A binder for this anti-sigma factor antagonist from Micromonosporaceae faces a mixed chemical problem. The site sets greasy helical side chains beside charged ones, and covering the first kind can strip water from the second.

The target sequence is: MSLSIQTRRRGDRETVISLHGEVDYATALDLRAAISATLTAGDVDSVVVDLAGVTFLDSTGVGTLVVATRICNDLRVEFRVCDPNPFIAKLFTVVGVAEMLGLPPAPGVSPRTIRQRAKSPASQVA

The starting binder, an antibody Fv, is: VH: QVQLVQSGAEVKKPGSSVKVSCKASGGTFSNLYFHWVRQAPGQGLEWMGGITEVRGTTDYNQRFKGRVTITADESTSTAYMELSSLRSEDTAVYYCARPVFDAEDFFNTLYWGQGTLVTVSS VL: DIVMTQTPLSLSVTPGQPASISCRSSQSLSFYDVLDDLHWYLQKPGQSPQLLIYFVSRRFSGVPDRFSGSGSGTDFTLKISRVEAEDVGVYYCMQDLDHRLTFGQGTKLEIK

Modelled complex:
Amino acid sequence: MSLSIQTRRRGDRETVISLHGEVDYATALDLRAAISATLTAGDVDSVVVDLAGVTFLDSTGVGTLVVATRICNDLRVEFRVCDPNPFIAKLFTVVGVAEMLGLPPAPGVSPRTIRQRAKSPASQVA
Amino acid sequence: QVQLVQSGAEVKKPGSSVKVSCKASGGTFSNLYFHWVRQAPGQGLEWMGGITEVRGTTDYNQRFKGRVTITADESTSTAYMELSSLRSEDTAVYYCARPVFDAEDFFNTLYWGQGTLVTVSS
Amino acid sequence: DIVMTQTPLSLSVTPGQPASISCRSSQSLSFYDVLDDLHWYLQKPGQSPQLLIYFVSRRFSGVPDRFSGSGSGTDFTLKISRVEAEDVGVYYCMQDLDHRLTFGQGTKLEIK
């Protein structure tokens, strides 16, 4: 259906992108545009996507957040999400991206083994 | 527009060292990552290492262990690559490159300097 | 380190005919099982490398739709449906998953 997006500063160098509605194939480009605007401005050290108002998020939404994380890693910008509903939190845990996005694993769900190129012996996940 | 301008071509003797510079202009991020990549005549691309501009964090390709030193000067937005104990096999074009965010594609593409030819001959 | 292996290392193609280039990595290029960190670059004669395809199959802006990419995990393919004279150059697969860049050996494309 639709996605409403509000962007605000929090502190000196953090931007919060608050989402309301659904993140799917039709709306993921709006989320991407908001993240892009923040990064193009280039005056941030941290970006937080607030999911408190998100009622649905699919694989396109996950993909957008993972790409944003990958981009921000190279730009030295912290990227994370907050306040997913229990269903979305479970999705992130099952897919194996919860910790990457700054979340604990969802209760009662076995996290997937996180696979990255090993840069140190400590990168293994249970 | 982002530009990466490298220092000019050099001719060196075996056993000496060379220091190539790469000056960035037009970028807005203060802690940019610079890569150094070389290409011997008729050969492929070989990553040498990289550095973050502000923090000075470096990473090196093990093939150059102990011979390459990468530094950066934040005040001039310039990265440097120094290769010591030069051999004839080090004759190559040396490129700097850095990730540049492209909003249209939502991707960090590599933007490349013009290259610096270093010739090592006795 | 991850080793990237391209085949063939050289192609000679009649204009209008297809071309196919394979790239194999020594380790999975998956980023959190959501993306494969595999990209294709073209270095035209006398130029710096330029991006063609990113994340396996996404065409960079301005790249013609005759270029396509596919694959996953460790095996990837670049295809050109109809080769044109402007496609001459050396094609590289590349990965940058941990800020360490690794390139394939390159595939030189020439026109017959």

All structures and outcomes here are predicted by models, and none has been checked in the lab. Numbering runs sequentially along each chain, without an antibody numbering scheme. Each step changes the template, meaning the best design so far, and is compared with it.

## Step 1: Two CDR-L1 rings

Light-chain Phe31 rests against the target's Val66, Arg70 and Met100, and light-chain Tyr32 against its Met100, Ile114 and Gln116. Does Phe31Lys + Tyr32His improve the fit?

No, predicted binding worsens. The variant cannot be placed reliably, but more polar side chains probably suit the surface around target Met100 less well.

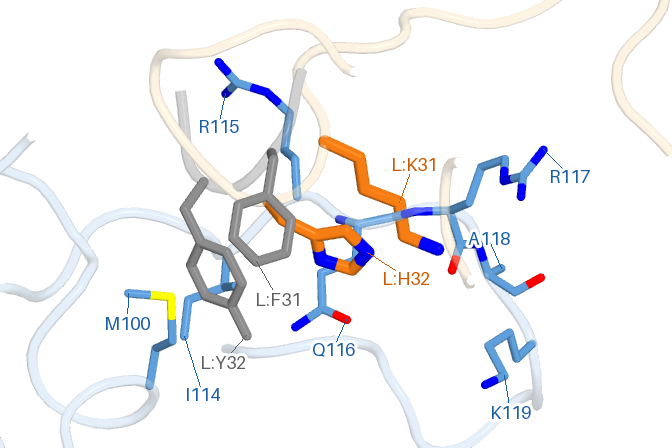
Light-chain Phe31Lys + Tyr32His overlaid on the template's pose, with old side chains gray, new ones orange and target residues, including Met100 and Ile114, blue. Dashes in these pictures mark polar contacts in a single prediction; the text follows the consensus of the predictions, so the two can differ.

## Step 2: Aspartates and a leucine

Heavy-chain Phe101 touches target Ser36, Leu39 and Ile71, while heavy-chain Phe106 sits among target Arg32, Ile35, Val67, Ala68 and Ile71. On the same chain, Thr52 grazes target Arg76 and Asn108 hydrogen-bonds to target Ile71's backbone. What's Thr52Asp + Phe101Leu + Phe106Asp + Asn108Asp likely to do to binding?

It is predicted to diminish it greatly. No dependable pose emerges; crowding acids against a hydrophobic patch is a plausible cause.

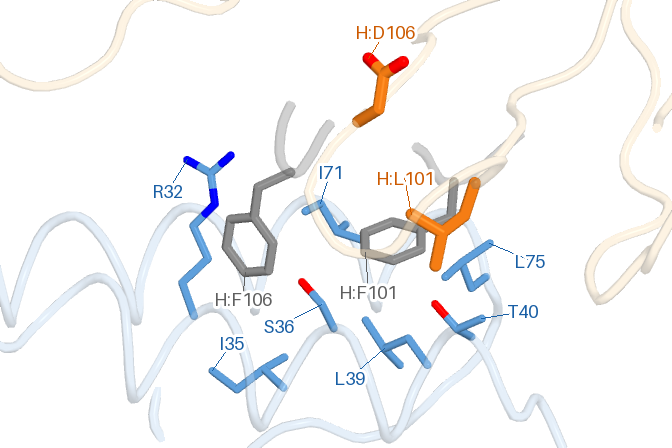
Heavy-chain Phe101Leu + Phe106Asp overlaid on the template's pose, near target Ile35, Leu39 and Ile71.

## Step 3: Aromatics on both chains

Heavy-chain Tyr33 brushes target Arg76, and light-chain Val34 touches target Val66. Would heavy-chain Tyr33Trp + Phe101Asp with light-chain Phe31Gln + Val34Tyr help or hurt?

Hurt, and badly, the prediction says. The pose is uncertain, but the added bulk apparently cannot make up for two lost phenylalanines.

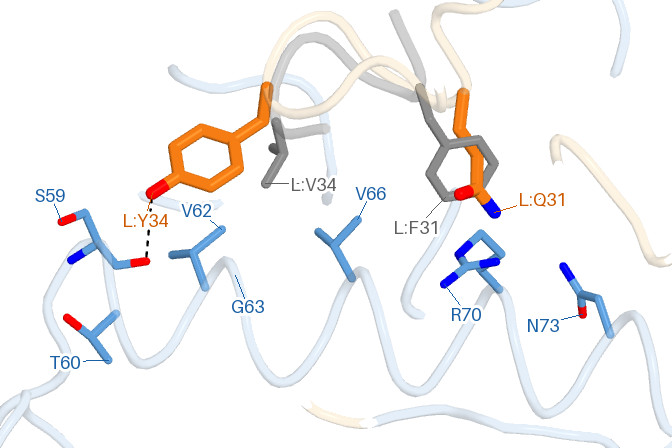
Light-chain Phe31Gln + Val34Tyr near target Val62, Val66 and Arg70.

## Step 4: Methionine in CDR-H3

Is this binder improved by heavy-chain Phe101Met, which replaces only the ring against target Ser36, Leu39 and Ile71?

It appears not; modelled binding worsens, with no trustworthy pose. Methionine is also hydrophobic, so the ring's shape and rigidity probably matter.

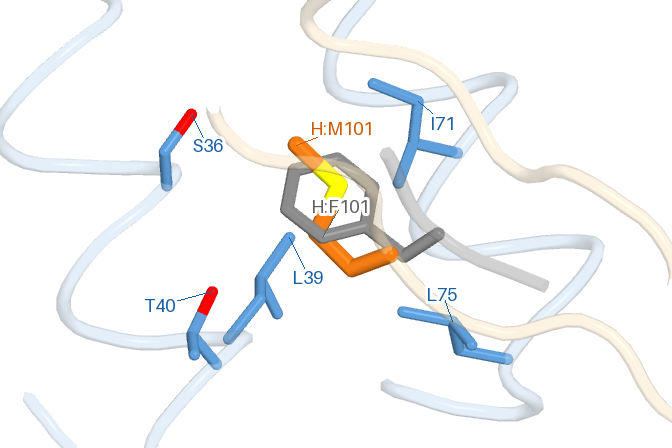
Heavy-chain Phe101Met near target Ser36, Leu39 and Ile71.

## Step 5: Shifting the charge

Heavy-chain Ala103 skims target Arg32, Ser36 and Thr40, and light-chain Asp98 touches target Lys119. Does Ala103Lys + Asp98Gln improve complementarity?

No, computed binding weakens. The new lysine only grazes target Ser36, the glutamine finds no lasting partner, and heavy-chain Phe29 loses target Gly42 and Leu75. Extra positive charge may be unwelcome near target Arg32 or Lys119.

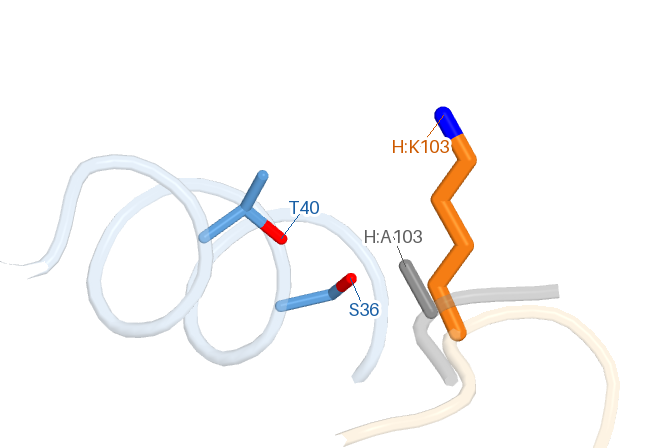
Heavy-chain Ala103Lys beside target Ser36 and Thr40.

## Step 6: Arginine and glutamate

Light-chain Asp96 makes a salt bridge and a backbone hydrogen bond with target Arg70, but lies near target Asp74, another acid. What's light-chain Asp96Glu likely to do, together with heavy-chain Phe101Arg at the ring facing target Leu39?

Predicted binding falls sharply. There is no reliable pose, but arginine likely fits the hydrophobic patch poorly, and glutamate keeps the negative charge.

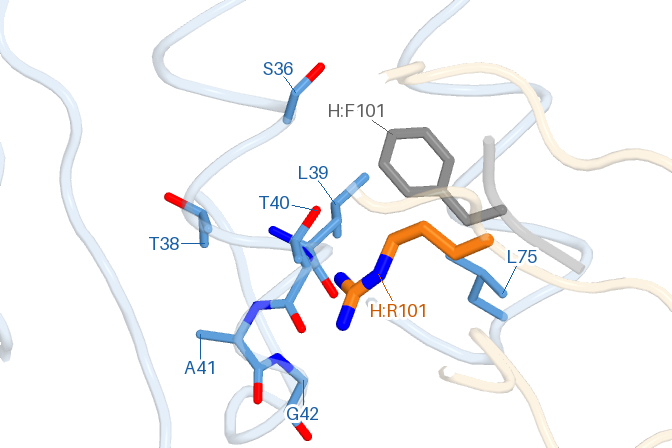
Heavy-chain Phe101Arg overlaid on the template's pose, near target Ser36, Leu39 and Leu75.

## Step 7: A CDR-H2 charge reversal

Heavy-chain Glu53 has no persistent contact with the target. Would Glu53Arg help or hurt the interaction?

Help, according to the model, and it joins the template. The arginine lies against target Arg76, while light-chain Leu35 loses target Val66. Arginines can stack despite their like charges, which may explain the gain.

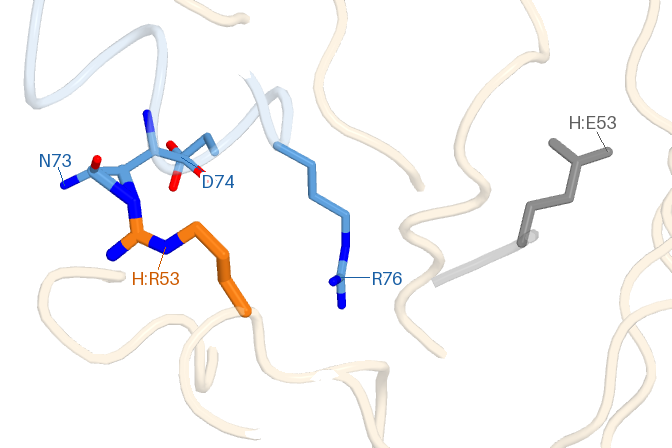
Heavy-chain Glu53Arg near target Asp74 and Arg76, with the old binder overlaid on the new pose.

## Step 8: Polar groups across the site

Heavy-chain Thr52 and Glu104 make backbone hydrogen bonds with target Arg76 and Arg32, respectively. Light-chain Tyr32 now touches target Val97 and Met100, and light-chain His99 touches target Asn73 and hydrogen-bonds to Asp74. Is the binder improved by Thr52Asn + Glu104Tyr + Tyr32Phe + His99Lys?

It appears not; predicted binding is far worse. Disrupted hydrogen bonds may contribute, but the pose is unresolved and no single change can be blamed.

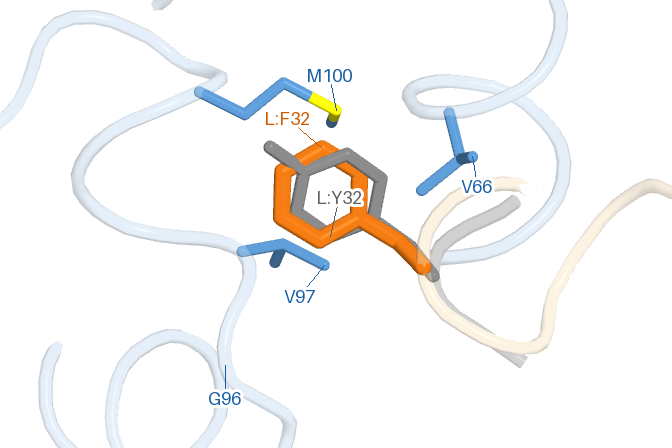
Light-chain Tyr32Phe overlaid on the template's pose, near target Val97 and Met100.

## Step 9: Glutamate in CDR-H3

Heavy-chain Phe106 still nestles among target Arg32, Ile35, Val67, Ala68 and Ile71. Does Phe106Glu improve the fit?

No, modelled binding drops steeply, leaving no credible pose. Even with target Arg32 nearby, this pocket seems too greasy for a carboxylate.

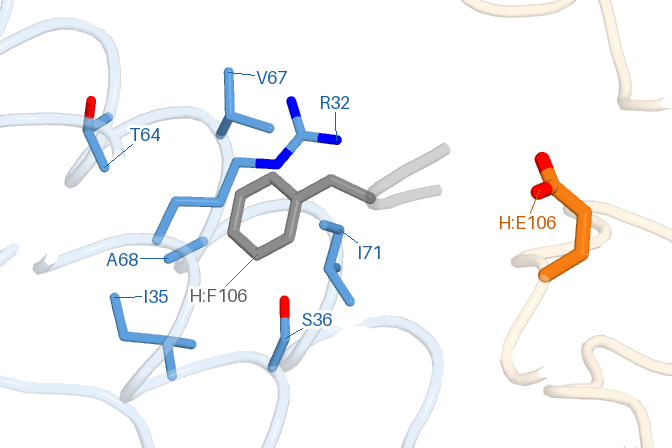
Heavy-chain Phe106Glu overlaid on the template's pose, among target Arg32, Ile35, Val67 and Ile71.

## Step 10: Threonine and leucine

Heavy-chain Arg53 leans on target Arg76, while heavy-chain Asn108 touches target Ile71 and Leu75 and bonds to the former's backbone. What's Arg53Thr + Asn108Leu likely to do to binding?

It is expected to diminish it. Threonine makes no stable contact, and leucine touches target Ile71, Asp74 and Leu75 without the hydrogen bond. Either loss could be responsible.

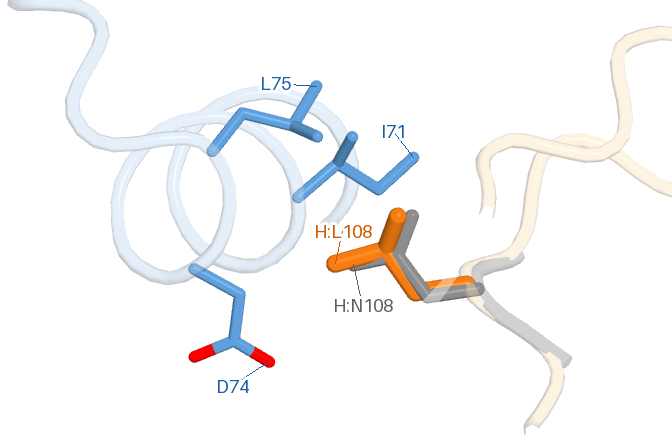
Heavy-chain Asn108Leu near target Ile71, Asp74 and Leu75, with the old binder overlaid on the new pose.

## Step 11: A ring and an amide

Light-chain Val34 touches target Val66, and light-chain Asp96 pairs with target Arg70 close to Asp74. Would Val34Phe + Asp96Asn help or hurt?

Help, by prediction, and both enter the template. The ring spreads over target Val62, Gly63, Val66, Val95 and Val97. Asparagine gives up the salt bridge, keeps the backbone bond and hydrogen-bonds to target Asp74. Broader packing, relieved repulsion or both may be at work.

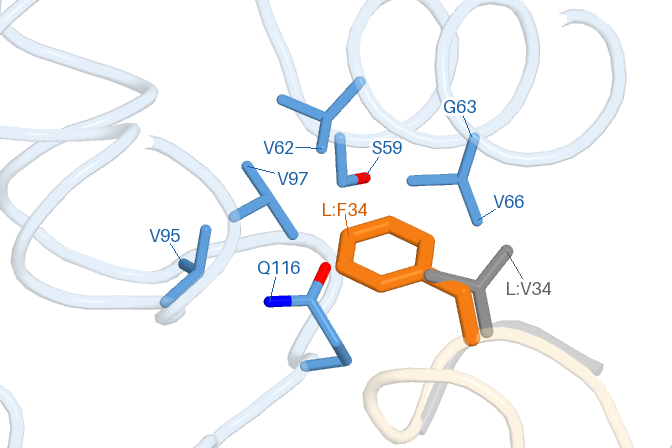
Light-chain Val34Phe among target Val62, Val66, Val95 and Val97.

## Step 12: Leucine on its own

Heavy-chain Asn108 still bonds to target Ile71's backbone and touches Leu75. Is the binder improved by Asn108Leu alone?

It appears not; computed binding is much worse. Leucine again meets target Ile71, Asp74 and Leu75, and light-chain His99 even gains hydrogen bonds. These apparently cannot compensate for depriving the target backbone of its polar partner.

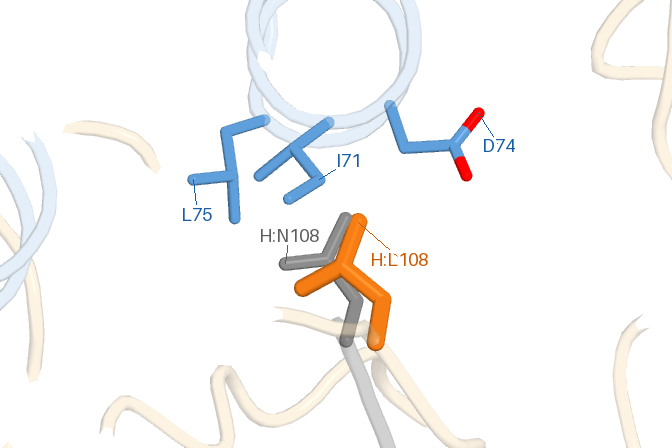
Heavy-chain Asn108Leu beside target Ile71, Asp74 and Leu75.

## Step 13: Smaller side chains

Heavy-chain Phe29 and Phe107 only brush target Gly42 and Ile71, respectively. Heavy-chain Tyr33 touches and hydrogen-bonds to target Arg76, and light-chain Phe34 covers the target's valine cluster. Does heavy-chain Phe29Asn + Tyr33Pro + Phe107Val with light-chain Phe34Val improve complementarity?

Yes, predicted binding improves, and this becomes the template. The binder shifts: proline meets target Leu75 and Arg76, heavy-chain Ile51 and Thr52 gain target Arg76 and Asp74, respectively, and heavy-chain Arg53 makes a backbone hydrogen bond with target Arg76. Heavy-chain Asn29 and Val107 make only glancing contact, and light-chain Val34 touches target Gly63 and Val66. Closer seating of CDR-H2 may explain the gain, though no change is isolated.

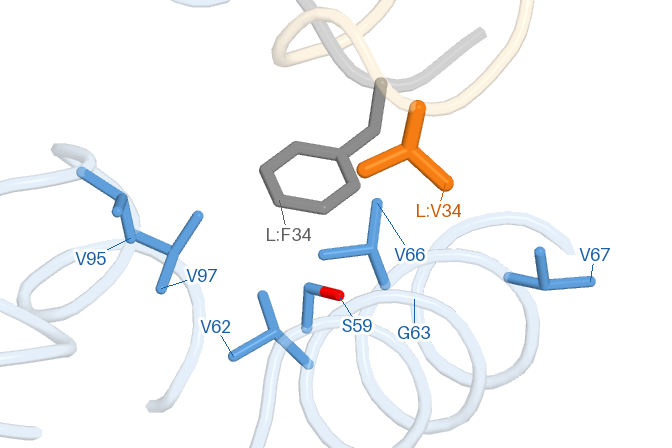
Light-chain Phe34Val near target Gly63, Val66 and Val97.

## Step 14: Aspartate in CDR-H1

Heavy-chain Pro33 rests on target Leu75 and Arg76. What's Pro33Asp likely to do to binding?

Diminish it, the model predicts. Aspartate forms a salt bridge with target Arg76, but the pose moves and the new CDR-H2 contacts vanish. They seem to be worth more than the ion pair.

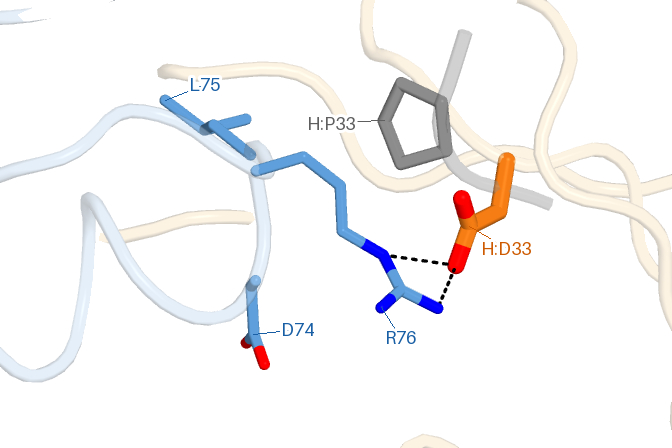
Heavy-chain Pro33Asp beside target Asp74, Leu75 and Arg76.

## Step 15: Neighbouring leucines

Heavy-chain Val100 grazes target Leu75, and heavy-chain Phe101 contacts target Ser36, Leu39 and Ile71. Would Val100Leu + Phe101Leu help or hurt?

Hurt, in the prediction. Heavy-chain Leu101 keeps the ring's partners, but Leu100 has no steady one. The binder shifts, and heavy-chain Ser30 loses its hydrogen bond to target Arg13, while heavy-chain Pro33 and Ile51 lose target Arg76. Side-chain shape here may help position the other loops.

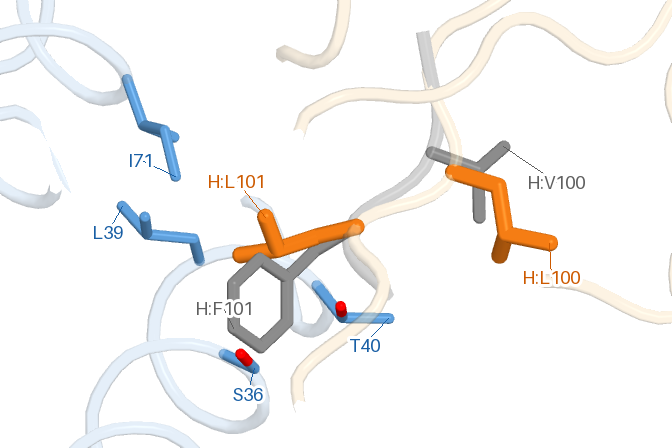
Heavy-chain Val100Leu + Phe101Leu near target Ser36, Leu39 and Ile71, with the old binder overlaid on the new pose.

## What the target asks for

The best design comes from step 13 and is predicted to bind far better than the start, with a confidently modelled interface. It carries heavy-chain Phe29Asn + Tyr33Pro + Glu53Arg + Phe107Val and light-chain Asp96Asn.

Its sequence is: VH: QVQLVQSGAEVKKPGSSVKVSCKASGGTNSNLPFHWVRQAPGQGLEWMGGITRVRGTTDYNQRFKGRVTITADESTSTAYMELSSLRSEDTAVYYCARPVFDAEDFVNTLYWGQGTLVTVSS VL: DIVMTQTPLSLSVTPGQPASISCRSSQSLSFYDVLDDLHWYLQKPGQSPQLLIYFVSRRFSGVPDRFSGSGSGTDFTLKISRVEAEDVGVYYCMQNLDHRLTFGQGTKLEIK

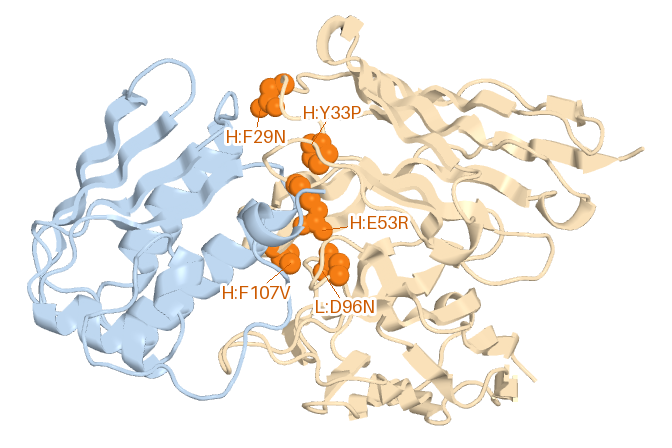
The whole final complex, with the target pale blue, the binder pale orange and side chains that differ from the start as orange spheres.

The predictions favor phenylalanines at heavy-chain 101 and 106, against the target's hydrophobic helices, and a hydrogen-bonding asparagine at heavy-chain 108. Around target Arg76, they favor heavy-chain Arg53, and proline over aspartate at heavy-chain 33. Evidence from combined changes also supports aromatics at light-chain 31 and 32, near target Met100, and a neutral amide at light-chain 96, by target Arg70 and Asp74.

They argue against putting charges in the hydrophobic patch, swapping its rings for flexible side chains, trading the backbone hydrogen bond for greasy contact, or adding a salt bridge at the cost of a loop's fit.